The target is large ribosomal subunit protein uL22 from unclassified Elusimicrobiota.

Target sequence: MEATAHARFQRYGTRKVAQVLKEIRGKSVLEAERLLPMIPRICSRMISKAVRSAAANLVNQATKAGRPLAPEKVYIKSCWSTMGPMGNMKRMLPAPQGRAYTFKRKVCHLTVVVSDERVMGKRK

Starting nanobody, numbered sequentially along the chain: EVQLVESGGGLVQPGGSLRLSCAASGRTDFLKTMAWFRQAPGQEREFVAGINLRDGRTLYADSVRGRFTNSRDNSKNTLYLQMNSLRAEDTAVYYCAASWFYLPDDLHDAGVYAYWGQGTLVTVSS

Modelled complex:
Amino acid sequence: MEATAHARFQRYGTRKVAQVLKEIRGKSVLEAERLLPMIPRICSRMISKAVRSAAANLVNQATKAGRPLAPEKVYIKSCWSTMGPMGNMKRMLPAPQGRAYTFKRKVCHLTVVVSDERVMGKRK
Amino acid sequence: EVQLVESGGGLVQPGGSLRLSCAASGRTDFLKTMAWFRQAPGQEREFVAGINLRDGRTLYADSVRGRFTNSRDNSKNTLYLQMNSLRAEDTAVYYCAASWFYLPDDLHDAGVYAYWGQGTLVTVSS
Repeated sequence: MEATAHARFQRYGTRKVAQVLKEIRGKSVLEAERLLPMIPRICSRMISKAVRSAAANLVNQATKAGRPLAPEKVYIKSCWSTMGPMGNMKRMLPAPQGRAYTFKRKVCHLTVVVSDERVMGKRK
Repeated sequence: EVQLVESGGGLVQPGGSLRLSCAASGRTDFLKTMAWFRQAPGQEREFVAGINLRDGRTLYADSVRGRFTNSRDNSKNTLYLQMNSLRAEDTAVYYCAASWFYLPDDLHDAGVYAYWGQGTLVTVSS
């Protein structure tokens, strides 16, 4: 049984997000929630919220199926970030003195998939 | 195996008071956060009040601040919502919610709560 949560249009670089995701991939949600506050990256709060939302979705789904889940049996099956569609949004401001400036915005989309089954084939 | 049961709803006149209760049963030792939400007909579910069960920190929606008080009885795993100075716009079904996680910045976000009660109706009408 699986559930998913998304955090779209997040103002973080995909590379830094991916570094944090590496630390929690395959872990239980309880273990991930213990680790994330210890990681000194501001994106960890966004990731933690997505993990919590995915866990809540799975528990709700399991409850509706008549299969209550214990918190320790919820695992991060997969998680990834992708670059948002506005990777190079450039806008020239009209400046009469010929001065123009552009904006670049880093945007990512985070996806977290949780499961009641531990990912097989991984060594701790 | 966490169950939340709300009680205390009813009909009350404007300016009156009600006290809602949410009894938590089952494997409640894992719960870290509890909250009240409400939903009026035709509207989305709205945060009312939340509490961190470890440190007692509370947050209130602006619409209820100063009128509603969130509290709990640690020995009975019961969350209370004392509602004073009730108004017609407080009419809604009130839901209790709970989470395994501390939610220091997300108490107001319904999407992070795993457990929900069935709700109790509060009607404020003359």

Every structure here is predicted, and every binding outcome is inferred from those predictions rather than measured.

## Mutant 1: F101D and G111H

In the binder's CDR3 loop, F101 rests against target V29, E33, R52 and A55, while G111 only grazes target S53 and A56. With the starting design as the template, what do F101D and G111H do together?

Result: Predicted binding is reduced, and the template is kept. The mutant has no reliable pose from which to read contacts. Aspartate may fit poorly because it replaces a nonpolar ring with a negative charge near target E33, though the histidine could also contribute.

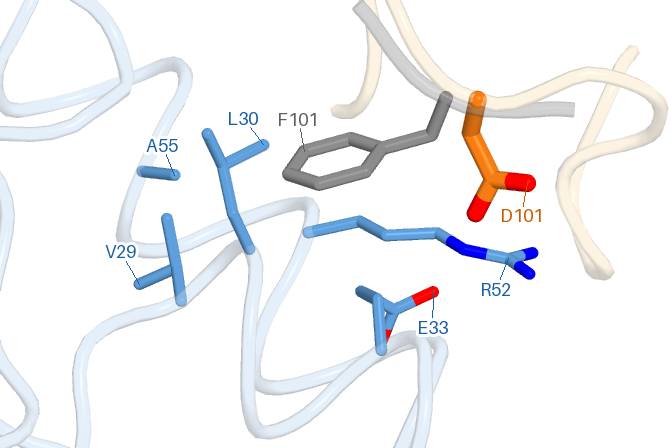
F101D laid onto the template's pose, with the old side chain gray, the new one orange, and target V29, L30, E33, R52 and A55 blue. Dashes in these pictures mark polar contacts in a single prediction; a bond that most other predictions lack is treated as absent in the text.

## Mutant 2: F30S and D109E

F30 in CDR1 lies against target P71 and E72, and D109 in CDR3 forms a salt bridge with target K49. How does a mutant with F30S and D109E compare?

Result: It ranks lower and is set aside, its position on the target uncertain. Serine gives up a nonpolar surface, and glutamate keeps the charge but holds it farther out. Either could be responsible.

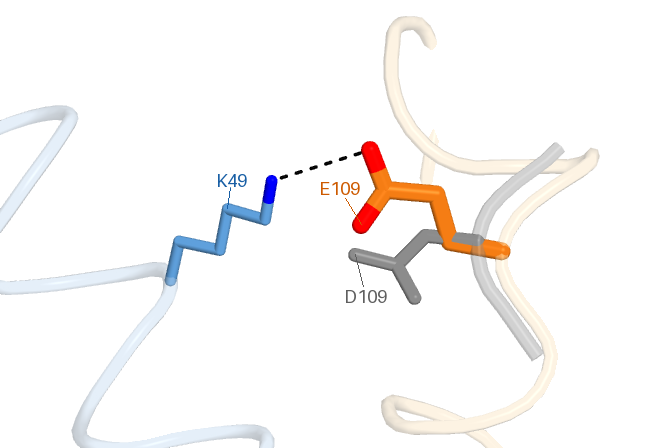
D109E beside target K49.

## Mutant 3: V112A

V112 in CDR3 leans on target R52. What happens when V112A trims it to a methyl group?

Result: The change is predicted to diminish binding, so valine stays. No dependable pose emerges, but the valine's branches probably supply useful packing against the long arginine side chain.

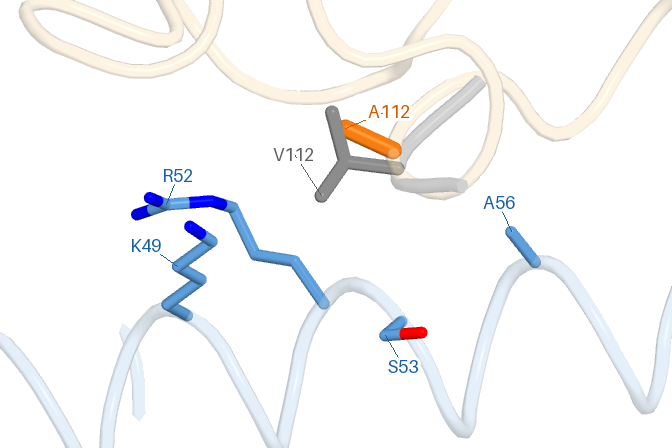
V112A with target K49, R52, S53 and A56.

## Mutant 4: F101H and D105Y

F101H puts a smaller, polar ring where the binder meets target V29, E33, R52 and A55. D105Y replaces a CDR3 aspartate that forms a salt bridge with target R45. How does the pair fare?

Result: The mutant is less likely to bind, by the model, and is dropped. It cannot be placed with confidence. Poorer nonpolar packing at 101 and the missing charge at 105 are both plausible causes.

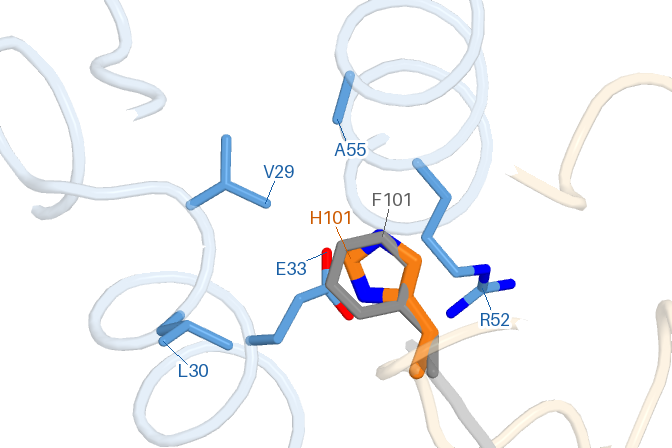
F101H among target V29, L30, E33, R52 and A55.

## Mutant 5: P104M and V112F

In CDR3, P104 just brushes target R52, while V112 sits against it. What follows from enlarging both with P104M and V112F?

Result: The pair is predicted to be deleterious and is not kept. The pose is unresolved. Phenylalanine may be too bulky where alanine seemed too small, or losing proline may loosen the loop.

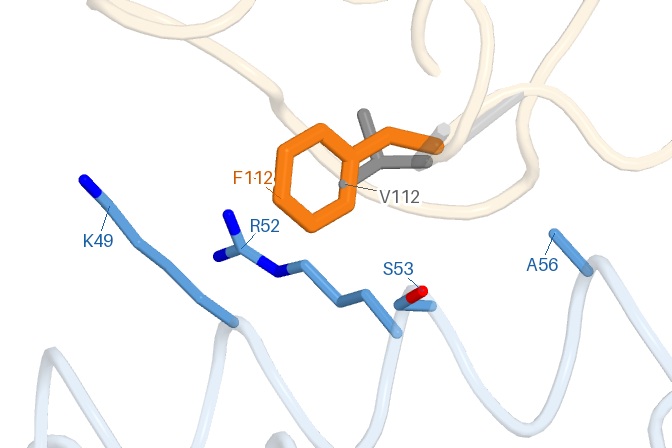
V112F with target K49, R52, S53 and A56.

## Mutant 6: W100F and A114V

W100 in CDR3 covers a nonpolar patch of target V29, V59, A70, P71 and V74. A114, in the same loop, touches target A56 and V59. What is the effect of W100F with A114V?

Result: Predicted binding is essentially unchanged, and the template stands. F100 meets target V29, L30 and P71, and V114 keeps the alanine's partners. Both changes could be harmless nonpolar swaps, or their effects could cancel.

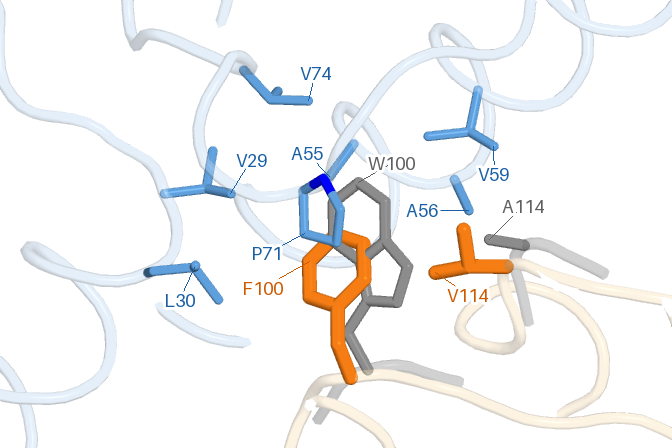
W100F and A114V with target V29, L30, A55, A56, V59, P71 and V74.

## Mutant 7: A114S

A114S adds a hydroxyl to the small binder side chain facing target A56 and V59. Does it matter?

Result: The change is predicted to be neutral, and alanine is retained. S114 still touches target V59 but no longer A56. Serine is probably small enough to be tolerated despite its polarity.

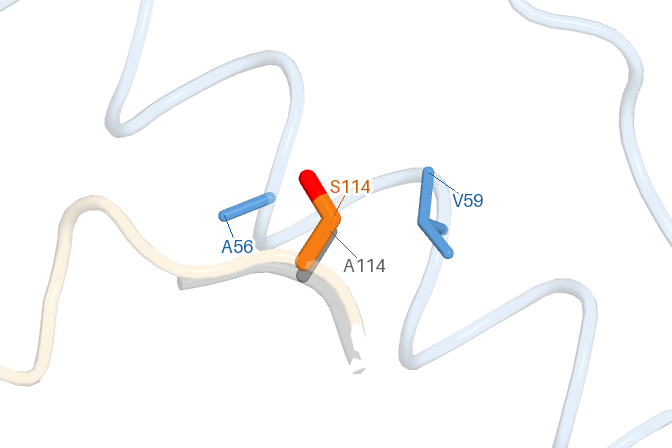
A114S beside target A56 and V59.

## Mutant 8: W100F

The template's W100 contacts target V29, V59, A70, P71 and V74. What does W100F do alone?

Result: It is predicted to boost binding greatly, and this mutant becomes the template. F100 nestles against target L30, A55, V59 and P71. Binder V112 gains contact with target S53, and binder A114 gains a backbone hydrogen bond to target N60. The smaller ring may let CDR3 settle closer to the target helix. Comparison with mutant 6 suggests that A114V cancels this benefit, perhaps through its extra bulk.

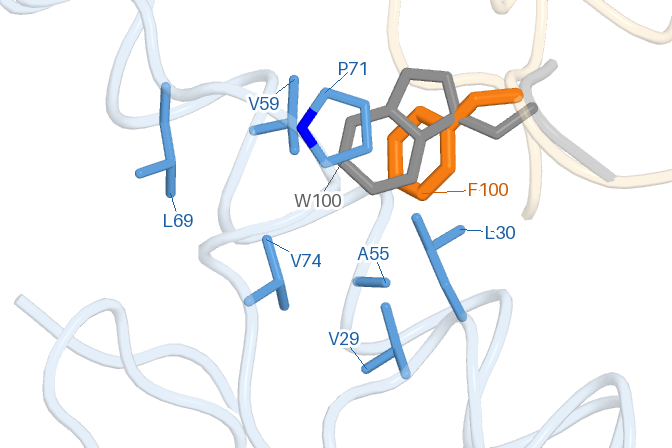
W100F with target V29, L30, A55, V59, L69, P71 and V74.

## Mutant 9: F100Y and P104S

Binder F100 now sits among target L30, A55, V59 and P71, and binder P104 skims target R52. How do F100Y and P104S affect the prediction?

Result: The mutant ranks far lower, lacks a trustworthy pose and is discarded. Burying a tyrosine hydroxyl in a nonpolar patch may be costly, as may the loss of proline's rigidity.

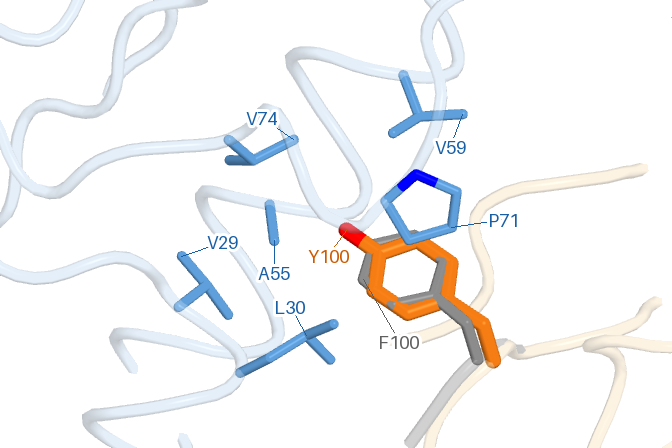
F100Y with target V29, L30, A55, V59, P71 and V74.

## Mutant 10: R27W and F100M

R27 in CDR1 forms a salt bridge with target E72, and binder F100 contacts target L30, A55, V59 and P71. What comes of R27W with F100M?

Result: Predicted binding is sharply reduced, so neither change is kept. W27 touches target A70 and the salt bridge is gone. M100 reaches only target V59 and P71, and binder V112 loses target S53. The lost charge pair and the sparser packing of flexible methionine may both matter.

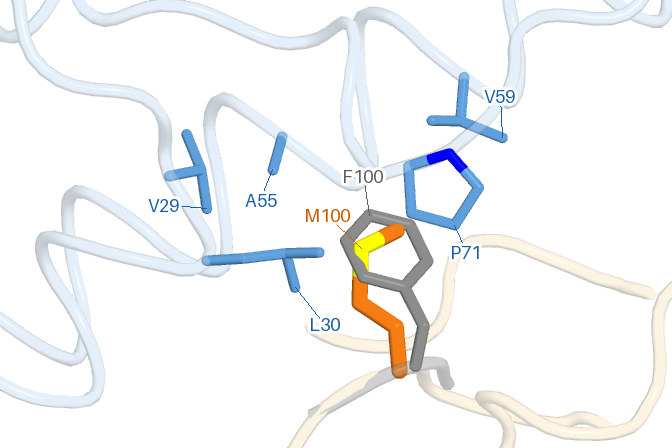
F100M with target V29, L30, A55, V59 and P71.

## Mutant 11: G111N

G111 in CDR3 makes only glancing contact with target S53, A56 and N57. What happens when G111N gives it a polar side chain?

Result: The mutant ranks about level with the template, which stays. N111 remains at the fringe of the same residues, which may be why little changes. Elsewhere, binder F30 picks up contact with target E72.

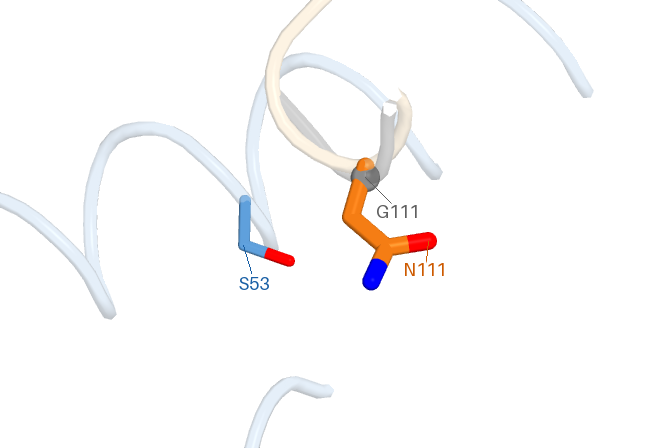
G111N near target S53.

## Mutant 12: F101Y and D106Y

Binder F101 lies against target V29, E33, R52 and A55. D106 in CDR3 touches target K49 and forms a salt bridge with target R52. How do F101Y and D106Y fare?

Result: They are predicted to be strongly deleterious and are left behind, with no credible pose. Removing a negative charge beside these basic residues is a likely cost, although the added hydroxyl at 101 may share the blame.

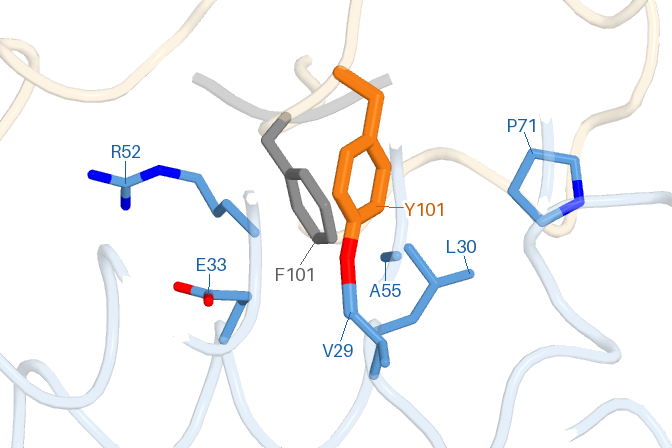
F101Y with target V29, L30, E33, R52, A55 and P71.

## Mutant 13: F30I and G111N

In the template, F30 touches target P71, and G111 lies just within reach of target S53, A56 and N57. What does combining F30I with G111N do?

Result: Predicted binding is improved, and both changes enter the template. I30 keeps the contact with target P71, while N111 makes a backbone hydrogen bond to target S53. Since G111N alone is neutral, the gain seems to need F30I, by itself or in combination. The more compact isoleucine may allow a slightly different seating.

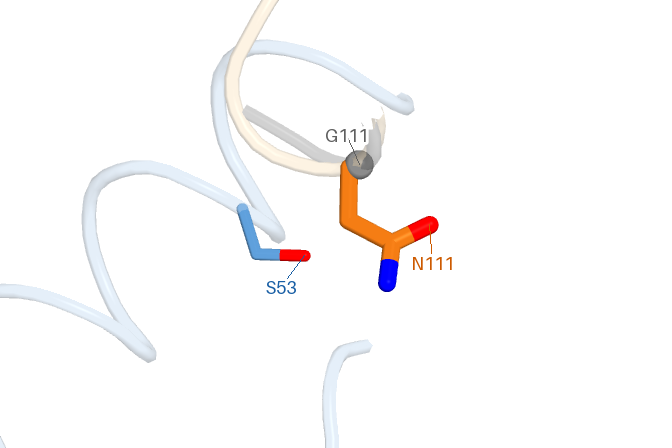
G111N beside target S53.

## Mutant 14: D109F and Y113S

In CDR3, D109 rests on target K49 and forms a salt bridge with it, while Y113 hardly reaches target A56. What is expected of D109F with Y113S?

Result: By the model, this mutant is much less likely to bind, and the template holds. F109 finds no lasting partner, and S113 stays marginal to target A56. Binder F101 loses target V29, binder D105 loses its salt bridge to target R45, and binder D106 no longer rests on target K49. Such scattered losses suggest that one or both changes disturb the shape of CDR3.

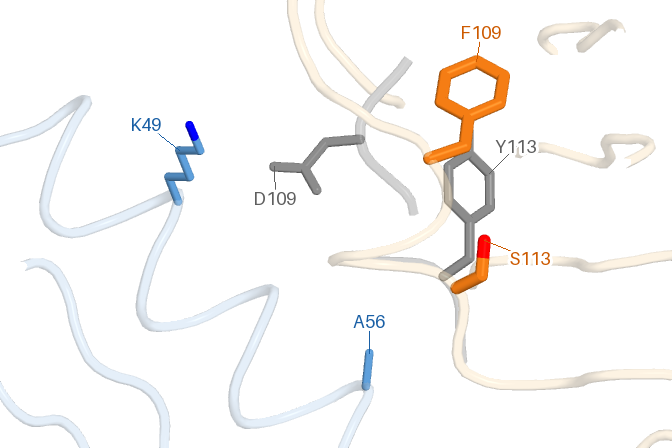
D109F and Y113S with target K49 and A56.

## Mutant 15: S99T and H108N

Neither S99 nor H108 in CDR3 makes consistent contact with the target. What effect do S99T and H108N have?

Result: Together they are predicted to be beneficial, and both are carried forward. Neither new residue engages the target steadily, and binder D109 loses its packing and salt bridge with target K49. The contacts do not explain the gain, though an effect on loop shape is possible.

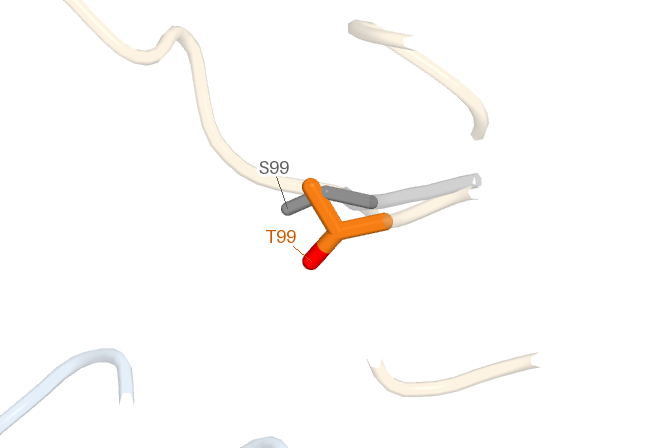
S99T, with no target residue close enough to be drawn.

## What the predictions favor

The best design is mutant 15, which carries F30I, S99T, W100F, H108N and G111N. It ranks far higher than the start, and its interface is predicted with confidence.

Final sequence: EVQLVESGGGLVQPGGSLRLSCAASGRTDILKTMAWFRQAPGQEREFVAGINLRDGRTLYADSVRGRFTNSRDNSKNTLYLQMNSLRAEDTAVYYCAATFFYLPDDLNDANVYAYWGQGTLVTVSS

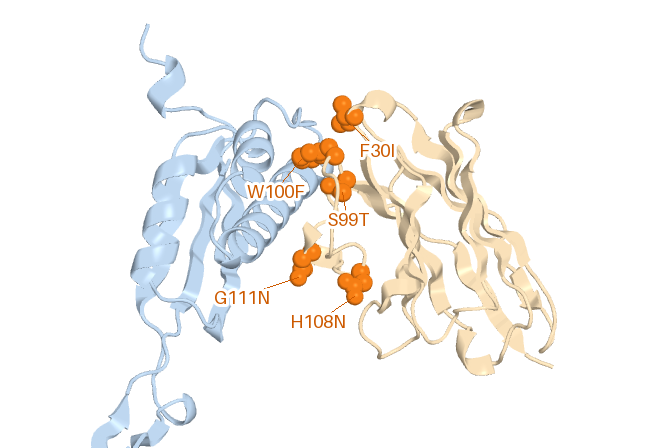
The final complex, with the target pale blue, the binder pale orange and the side chains that differ from the start as orange spheres.

The predictions favor a nonpolar core supplied by CDR3. Phenylalanine at binder position 100, against target L30, V59 and P71, gives the clearest gain from a single change. F101 covers target V29, E33, R52 and A55, and every mutant with a more polar residue there ranks lower, though each also carries another change.

Along the target helix, modest side chains are favored: valine at binder 112 against target R52 and S53, and a small residue at binder 114, where alanine meets target A56 and V59 and makes a backbone hydrogen bond to target N60. Binder N111 adds a backbone hydrogen bond to target S53, while binder L103 and Y115 rest on target R52 and V59, respectively. On the neighboring target loop, P68 meets binder E1 and P71 meets the nonpolar binder I30.

The charge pairs that persist are binder R27 with target E72 and binder D106 with target R52. The starting salt bridges of binder D105 and D109 are absent from the final interface, so they appear dispensable.

The predictions argue against tryptophan at binder 100, alanine at 112, and valine at 114 alongside F100. Less certainly, because the changes come in pairs, they also disfavor tyrosine or methionine at 100, serine at 30, a bulky ring at 112, replacing P104 or Y113, and trading the binder's charged interface residues for aromatic ones.